Q: The target is a response regulator from Marinitoga, containing a CheY-like receiver domain and an AraC-type DNA-binding domain.

Target sequence, possibly a single domain: MPVTVLVVDDSKFDRIILKDMLENLGYMVVGEAENGKEAVKEYFKTMPDIVLMNLMMPVMNGIEAMTFILENDPSANIIVTSSSSEKKYVTEAIKNGAKDFLVIPIKEKKLIEAIENILSAK

Starting minibinder: MKIVLKLKGKTRKERRKRLRKFIAEYIDKFPSADSIIRFGTVLADRYENDEDITEEELEELIQ

The two are predicted to dock like this:
């Protein structure tokens, strides 16, 4: 079965680009969310292998969503995405349990490497 | 008294299944990020201790 991915980003344009990239690589996008609350709902509904989680979102941000998900499923594999590579955001994401951090715009090679590294370590 | 999340006396596999369905079913009822965060923390605690959640307790969490 293909690797399943949940795409979480409040930008519809960024979600479209990322879905297209993922699908061309042979990953299956099983859900989308535009805020942290929807991300939690979609996560437990679809139980994806990988979550691509944007940090800064309305309603409920990516750190808050990641905290909920990991509290209730410690096995979750969350890659945080952000347009900012500032040290504090990278540090906070990793401290809260993210498996990796990718800077937007996401390079195809970096995405493959992040996903494969996470899944091979299991 | 009505149980809305039954965990006590269930297998590990069944408890995990019930937890994921419960979250997906009820999260839309929570009005704020703060209430959702409390929900997640309470759920994790109840799951760890094999404790059920009643309808009354759920209603209190939603407030």
């Amino acid at each position: 079965m293909p690797v399943t991915v949940l795409v979480v980003d409040d930008s519809k344009f960024d979600r479209i680009i990322l879905k297209d990239m993922l699908e061309n690589l042979g990953y299956m996008v099983v859900g989308e969310a535009e805020n942290g609350k929807e991300a939690v709902k979609e996560y437990f509904k679809t139980m994806p292998d990988i979550v691509l989680m944007n940090l800064m979102m309305p309603v409920m941000n990516g750190i808050e969503a990641m905290t909920f998900i990991l509290e209730n499923d410690p096995s979750a594999n969350i890659i945080v995405t952000s347009s900012s590579s500032e040290k504090k955001y990278v540090t906070e994401a990793i401290k809260n349990g993210a498996k990796d951090f990718l800077v937007i715009p996401i390079k195809e090679k970096k995405l493959i490497e992040a996903i494969e590294n996470i899944l091979s370590a299991k | 008294m009505k149980i809305v999340l039954k965990l006590k006396g269930k297998t590990r596999k069944e408890r995990r299944k019930r937890l994921r369905k419960f979250i997906a079913e009820y999260i839309d009822k929570f009005p704020s990020a703060d209430s959702i965060i409390r929900f997640g923390t309470v759920l994790a605690d109840r799951y760890e201790n094999d404790e059920d959640i009643t309808e009354e307790e759920l209603e209190e969490l939603i407030q």

A: Every binding outcome here is a prediction drawn from modeled target–binder complexes, with neither structures nor binding measured.

Q: What does L19V do in the binder's first helix?

A: It is predicted to diminish binding sharply. L19 only grazes target N72, yet with valine no reliable complex emerges. So faint a contact cannot explain the loss, though valine's poorer fit to helices may contribute. The starting design remains the reference for comparison.

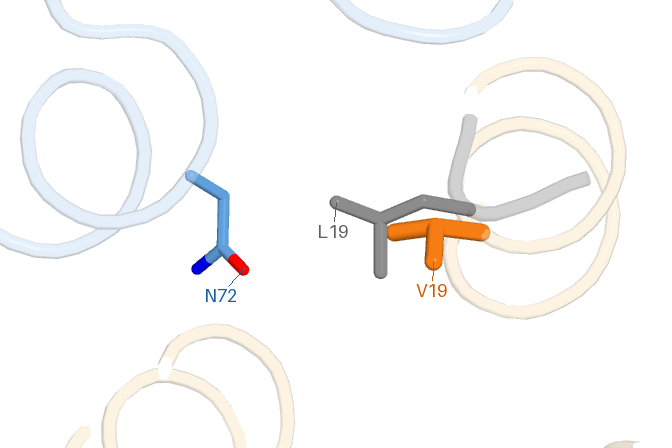
L19V beside target N72, with the old side chain gray, the new one orange and target residues blue. Dashes in these pictures mark polar contacts in a single prediction; the text counts only contacts that most of the models share.

Q: And R20P, next door?

A: This too is predicted to diminish binding greatly. R20 lies against target F44 and M47 and hydrogen-bonds to the F44 backbone. Proline lacks that reach and probably disrupts the helix, and the binder's placement becomes uncertain.

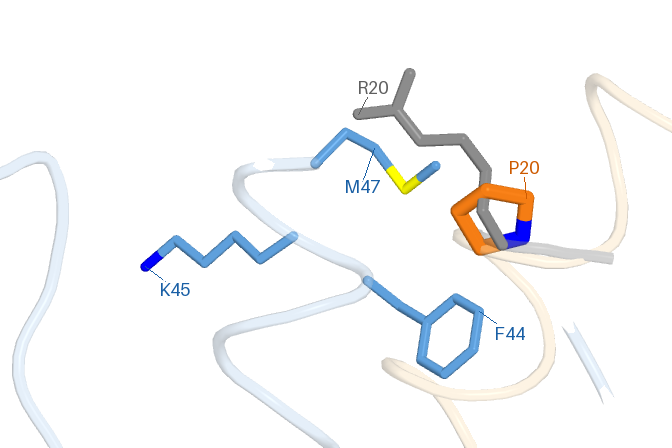
R20P with target F44, K45 and M47.

Q: How does L19V+I23V+D28Q+I37M fare?

A: The combination is predicted to diminish binding, and the binder docks differently. In the reference, I23 meets target F44, F68 and N72, D28 forms a salt bridge with target K41, and I37 touches target E64. Now V23 rests on target T91, I94 and K95, M37 meets target K88 and Y89, V19 brushes target I94, and Q28 has no lasting partner. No single change can be blamed.

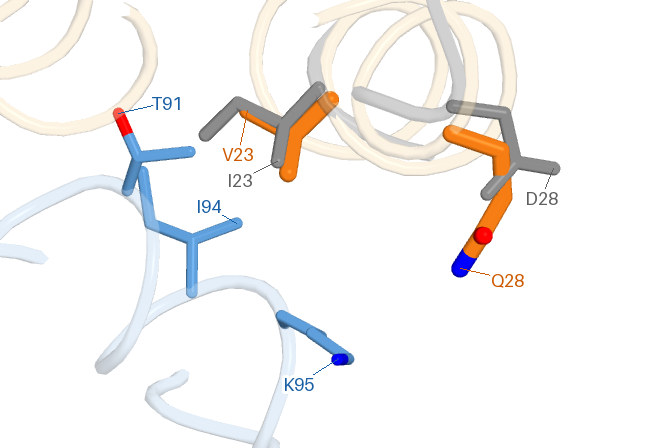
I23V and D28Q near target T91, I94 and K95, with the binders overlaid.

Q: What about I37R, in the second helix?

A: It is predicted to diminish binding severely. I37 packs against target E64, so arginine might seem to offer a salt bridge, but no convincing pose results. The position may need a nonpolar side chain more than a complementary charge.

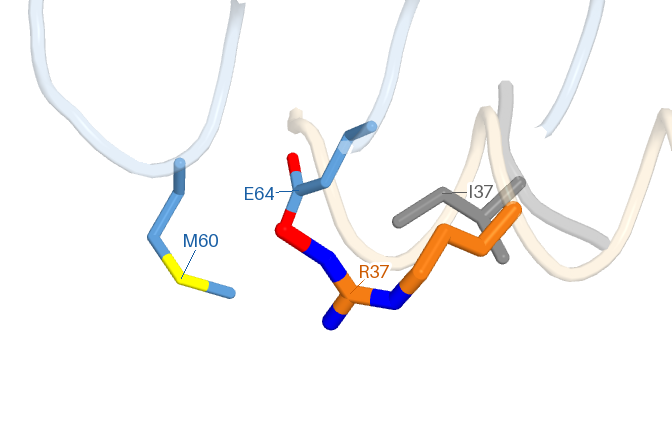
I37R with target M60 and E64.

Q: What happens with R16E, in the first helix?

A: This change is predicted to boost binding and enters the reference. The binder gives up a salt bridge from R16 to target D73, and E16 makes no persistent contact. The contacts don't explain the gain, but the bridge appears dispensable.

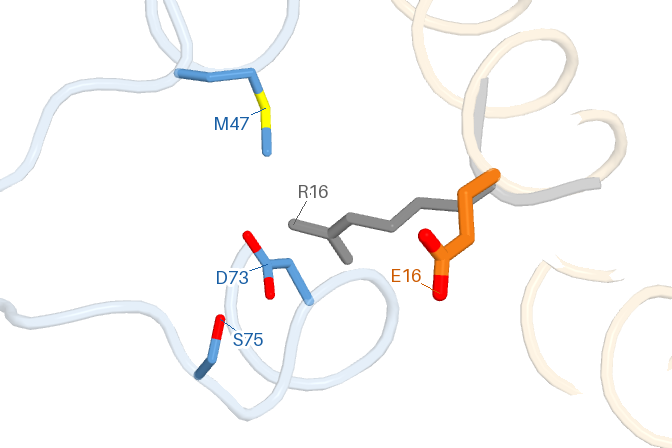
R16E with target M47, D73 and S75.

Q: And I37L?

A: Leucine is predicted to boost binding, so it is kept. Where isoleucine touches only target E64, L37 also reaches target M60 and T67. Branching farther from the backbone, it probably fits this patch better while staying nonpolar.

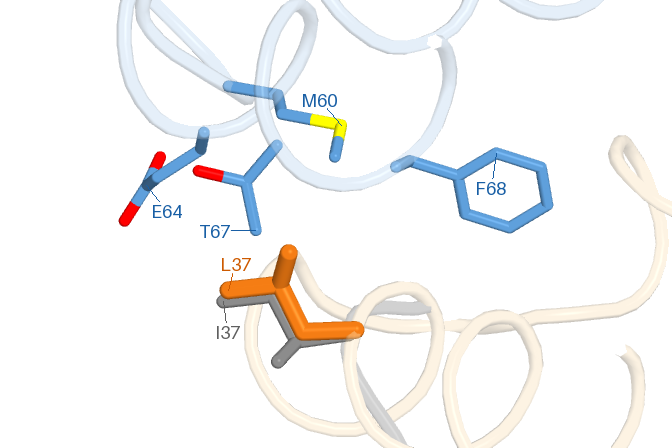
I37L with target M60, E64, T67 and F68.

Q: What does R20E do?

A: It is predicted to diminish binding drastically. In this reference R20 rests on target F44 and M47, whereas the glutamate design has no dependable pose. Glutamate suits helices, so this result and the proline one together suggest that arginine's length or positive charge matters.

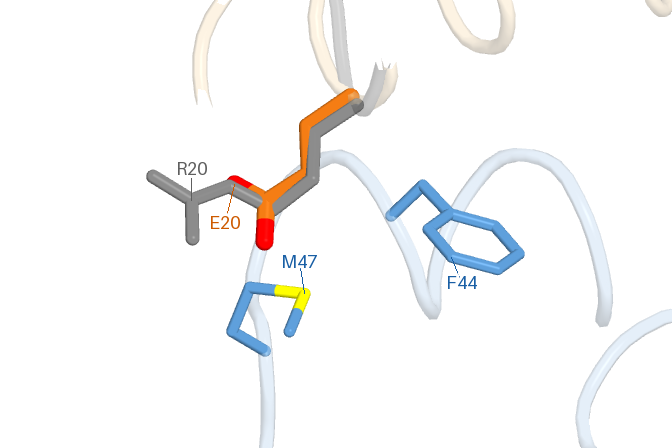
R20E near target F44 and M47, with the binders overlaid.

Q: How about I3V+A24V+F39L?

A: Together they are predicted to boost binding, and all three carry forward. In the first helix, A24 touches only target K45, while V24 spans target K41, F44 and K45. In the second, L39 keeps the contact F39 makes with target F68. Loop position 3 stays clear of the target, and I23 loses touch with target N72. Valine's extra nonpolar surface is a plausible source of the gain, but its effect is not isolated.

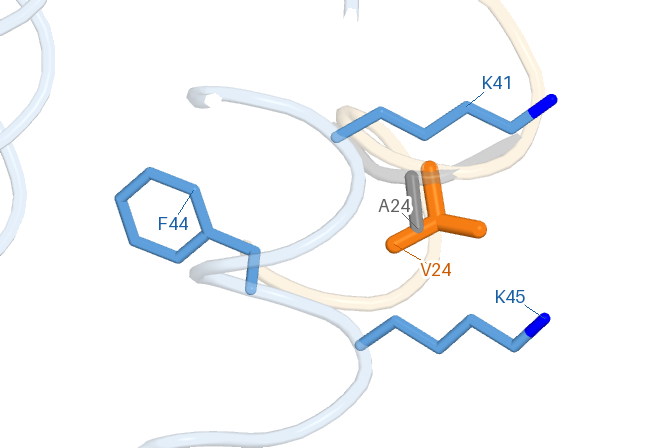
A24V with target K41, F44 and K45.

Q: What comes of E16F?

A: On its own it is predicted to diminish binding steeply. E16 has no regular partner, while F16 settles against target I94, K99 and D100 with the binder in another pose. An exposed aromatic ring may favor a competing surface in this sequence.

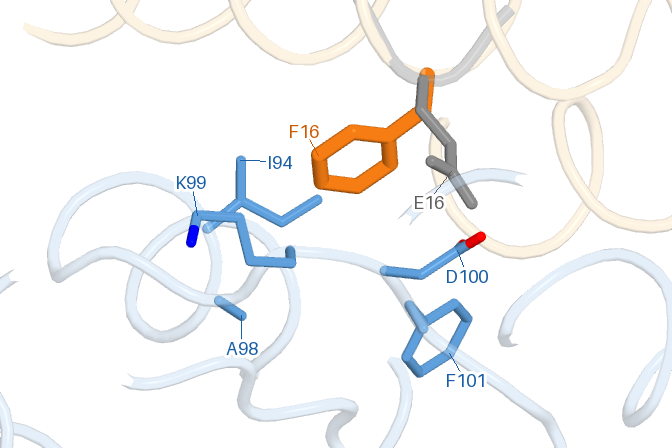
E16F near target I94, K99 and D100, with the binders overlaid.

Q: And F30S+A33F+G40R+L43F?

A: This set is predicted to diminish binding heavily, leaving no trustworthy pose. In the reference, the backbones of loop residue F30 and second-helix G40 hydrogen-bond to target K37 and N72, respectively. A33 sits on target M60, and L43 skims target F68 and N72. Bulky replacements for alanine and glycine could prevent that close approach, though the four effects cannot be separated.

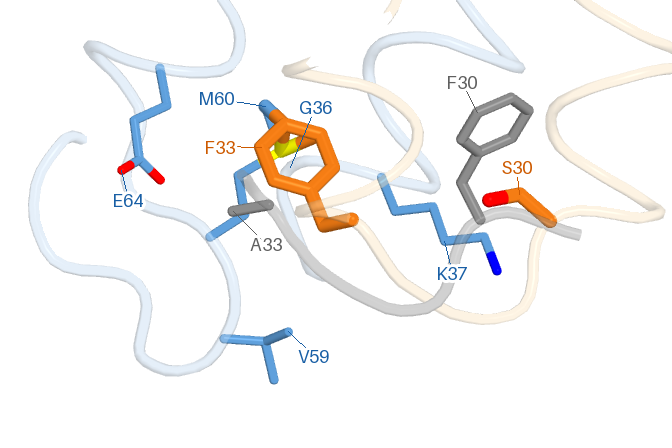
A33F and F30S with target K37, V59, M60 and E64.

Q: What about F30Y+I36N+L37I+G40S?

A: These are also predicted to diminish binding greatly, with no clear docking arrangement. Second-helix I36 normally nestles among target K37, M60 and F68, a largely greasy setting that should suit asparagine poorly. The design also undoes the favorable leucine at 37 and alters both backbone hydrogen-bonding residues, F30 and G40, so the cause is unresolved.

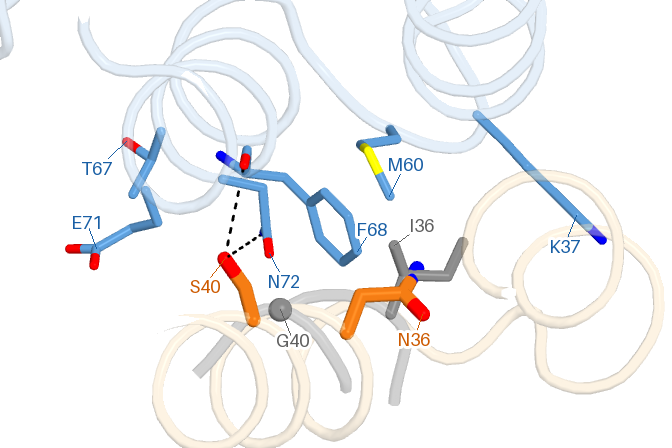
G40S and I36N with target K37, M60, F68 and N72.

Q: How does L19P+A33M+L37D+L43V come out?

A: It is predicted to diminish binding sharply, and the model cannot place the binder reliably. Proline may distort the first helix, methionine may crowd target M60, and aspartate replaces L37's packing with a negative charge near target E64. Valine shortens a side chain that only just reaches the target. Any of these could contribute.

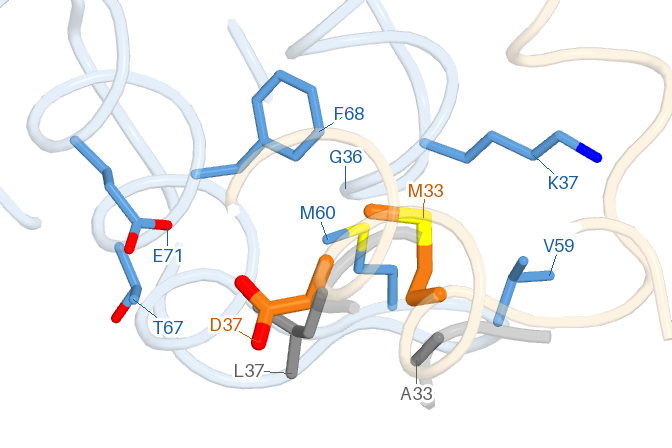
A33M and L37D near target M60, T67 and F68, with the binders overlaid.

Q: And V24D+I27M+I36D+L39D?

A: The four are predicted to diminish binding severely, again without a credible pose. In the reference, V24 covers target K41, F44 and K45, I27 lies on target V40 and K41, and both I36 and L39 touch target F68. Burying three aspartates at these nonpolar contacts is probably costly, and the effect of M27 cannot be judged separately.

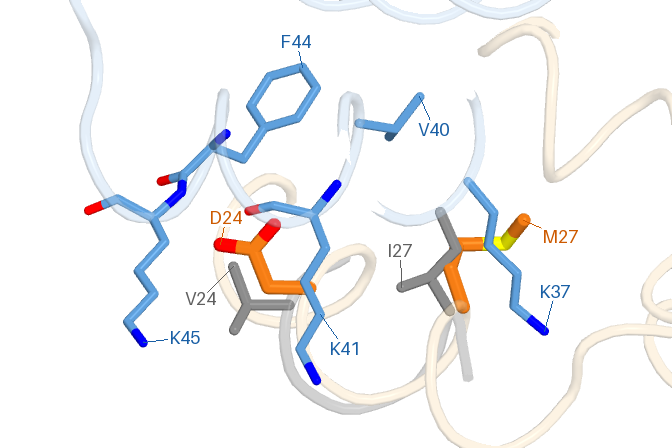
V24D and I27M near target V40, K41, F44 and K45, with the binders overlaid.

Q: What does T41K do in the second helix?

A: It is predicted to leave binding about the same. Binder T41 hydrogen-bonds to target E71, including through its backbone, while lysine makes only glancing contact. The opposite charges bring no evident benefit, and the reference keeps threonine.

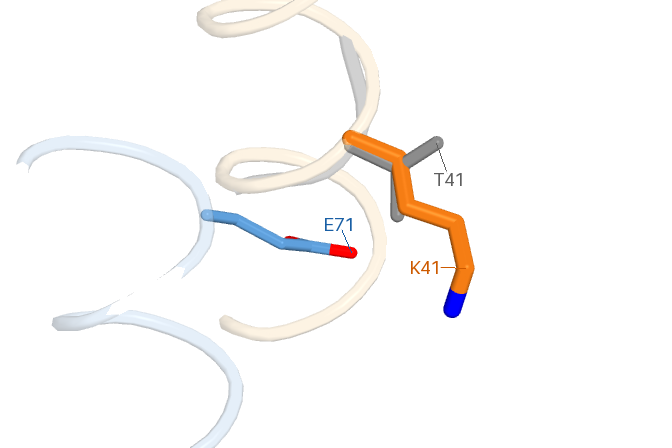
T41K with target E71.

Q: And S35A, in the same helix?

A: Predicted binding is essentially unchanged. Neither serine nor alanine engages the target consistently, which fits a position outside the interface. The change is not kept.

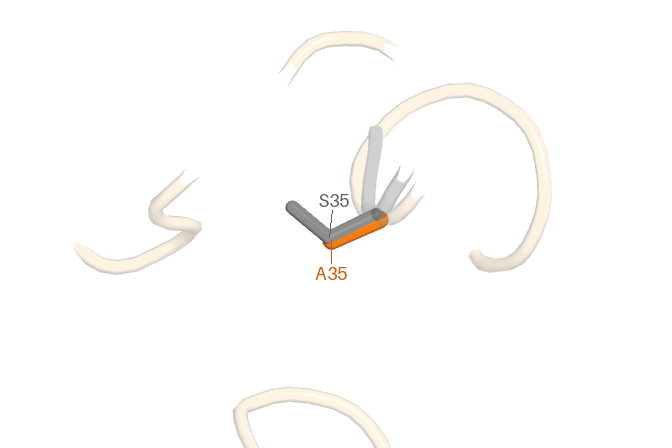
S35A, with no target residue close enough to be drawn.

Q: What about R15K+E16F+T41K+R46K?

A: This combination is predicted to boost binding and becomes the reference. Unlike E16, F16 packs against target F44, M47 and D73, extending the nonpolar contact. Binder R20 gains hydrogen bonds to the backbone of target F44 and K45, and I27 now reaches target K37. Binder K41 retains a backbone hydrogen bond to target E71, while positions 15 and 46 stay out of contact.

Alone, E16F is strongly unfavorable and T41K is neutral, so the gain seems to depend on context. The contacts don't reveal why the original site is retained this time.

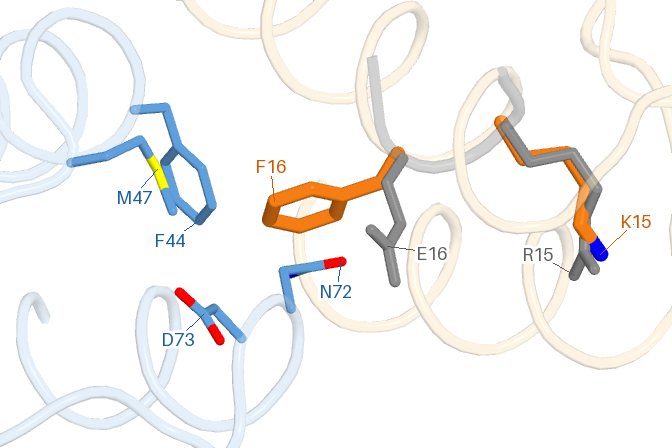
E16F and R15K with target F44, M47, N72 and D73.

Q: How does R20L+I23V+L37S+K41H fare?

A: It is predicted to diminish binding drastically, and the binder shifts to another site. Leucine cannot make R20's side-chain hydrogen bonds, valine trims I23's reach toward target F44 and F68, and serine removes most of L37's packing surface. Instead, L20 meets target I94, V23 meets target T91 and I94, S37 grazes target K88, and H41 packs against target K87 with a backbone hydrogen bond. Weakening several anchors at once probably explains the move.

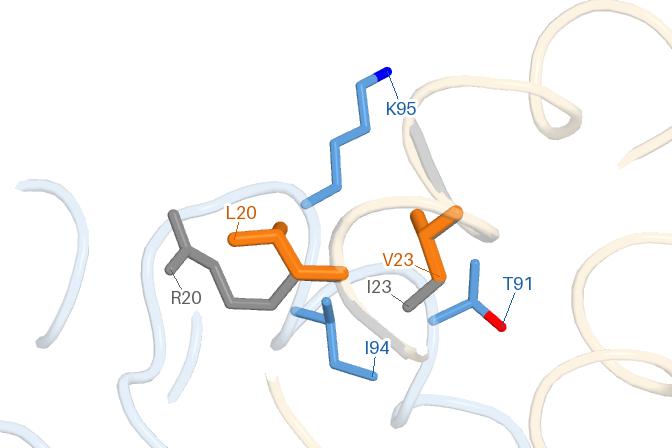
I23V and R20L near target T91, I94 and K95, with the binders overlaid.

Q: Which design is best overall?

A: The one produced by R15K+E16F+T41K+R46K. It has a confidently modeled interface and is predicted to boost binding greatly over the start, from which it differs by I3V+R15K+R16F+A24V+I37L+F39L+T41K+R46K.

Its sequence: MKVVLKLKGKTRKEKFKRLRKFIVEYIDKFPSADSILRLGKVLADKYENDEDITEEELEELIQ

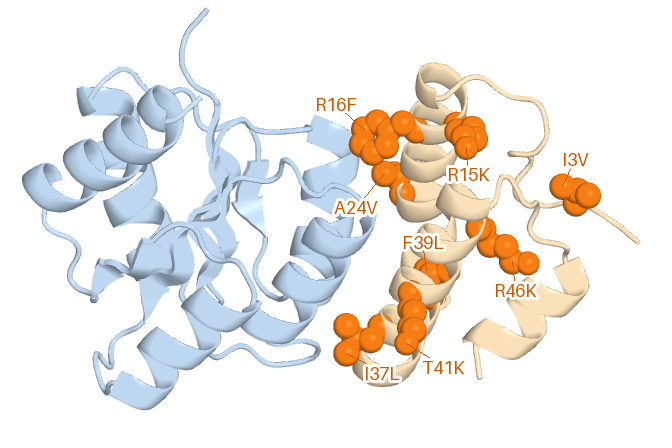
The final complex, with the target pale blue, the binder pale orange and side chains that differ from the start as orange spheres.

Q: What does this target want from a binder?

A: The predictions favor two helices covering the nonpolar surface around target F44, M47, M60 and F68. On the binder's first helix, that means hydrophobic I23, V24 and I27, plus a long arginine at 20 that both packs and hydrogen-bonds to the target backbone. Binder D28 pairs with target K41, and the backbones of D28 and F30 hold target K37. Phenylalanine at binder position 16 adds packing, but is favored only alongside its companion changes.

On the second helix, the favored design has aliphatic I36, L37 and L39, with the clearest evidence for leucine at 37. Small residues at binder positions 33, 40 and 44 appear to allow close approach, with G40 and A44 making backbone hydrogen bonds to target N72. Position 41 accepts threonine or lysine.

The predictions argue against replacing binder R20, shortening L19 to valine, or putting a charge at binder position 37. Less certainly, because the evidence comes mostly from combined changes, they also disfavor helical prolines, polar residues at the hydrophobic contacts, and bulk at binder positions 33 and 40.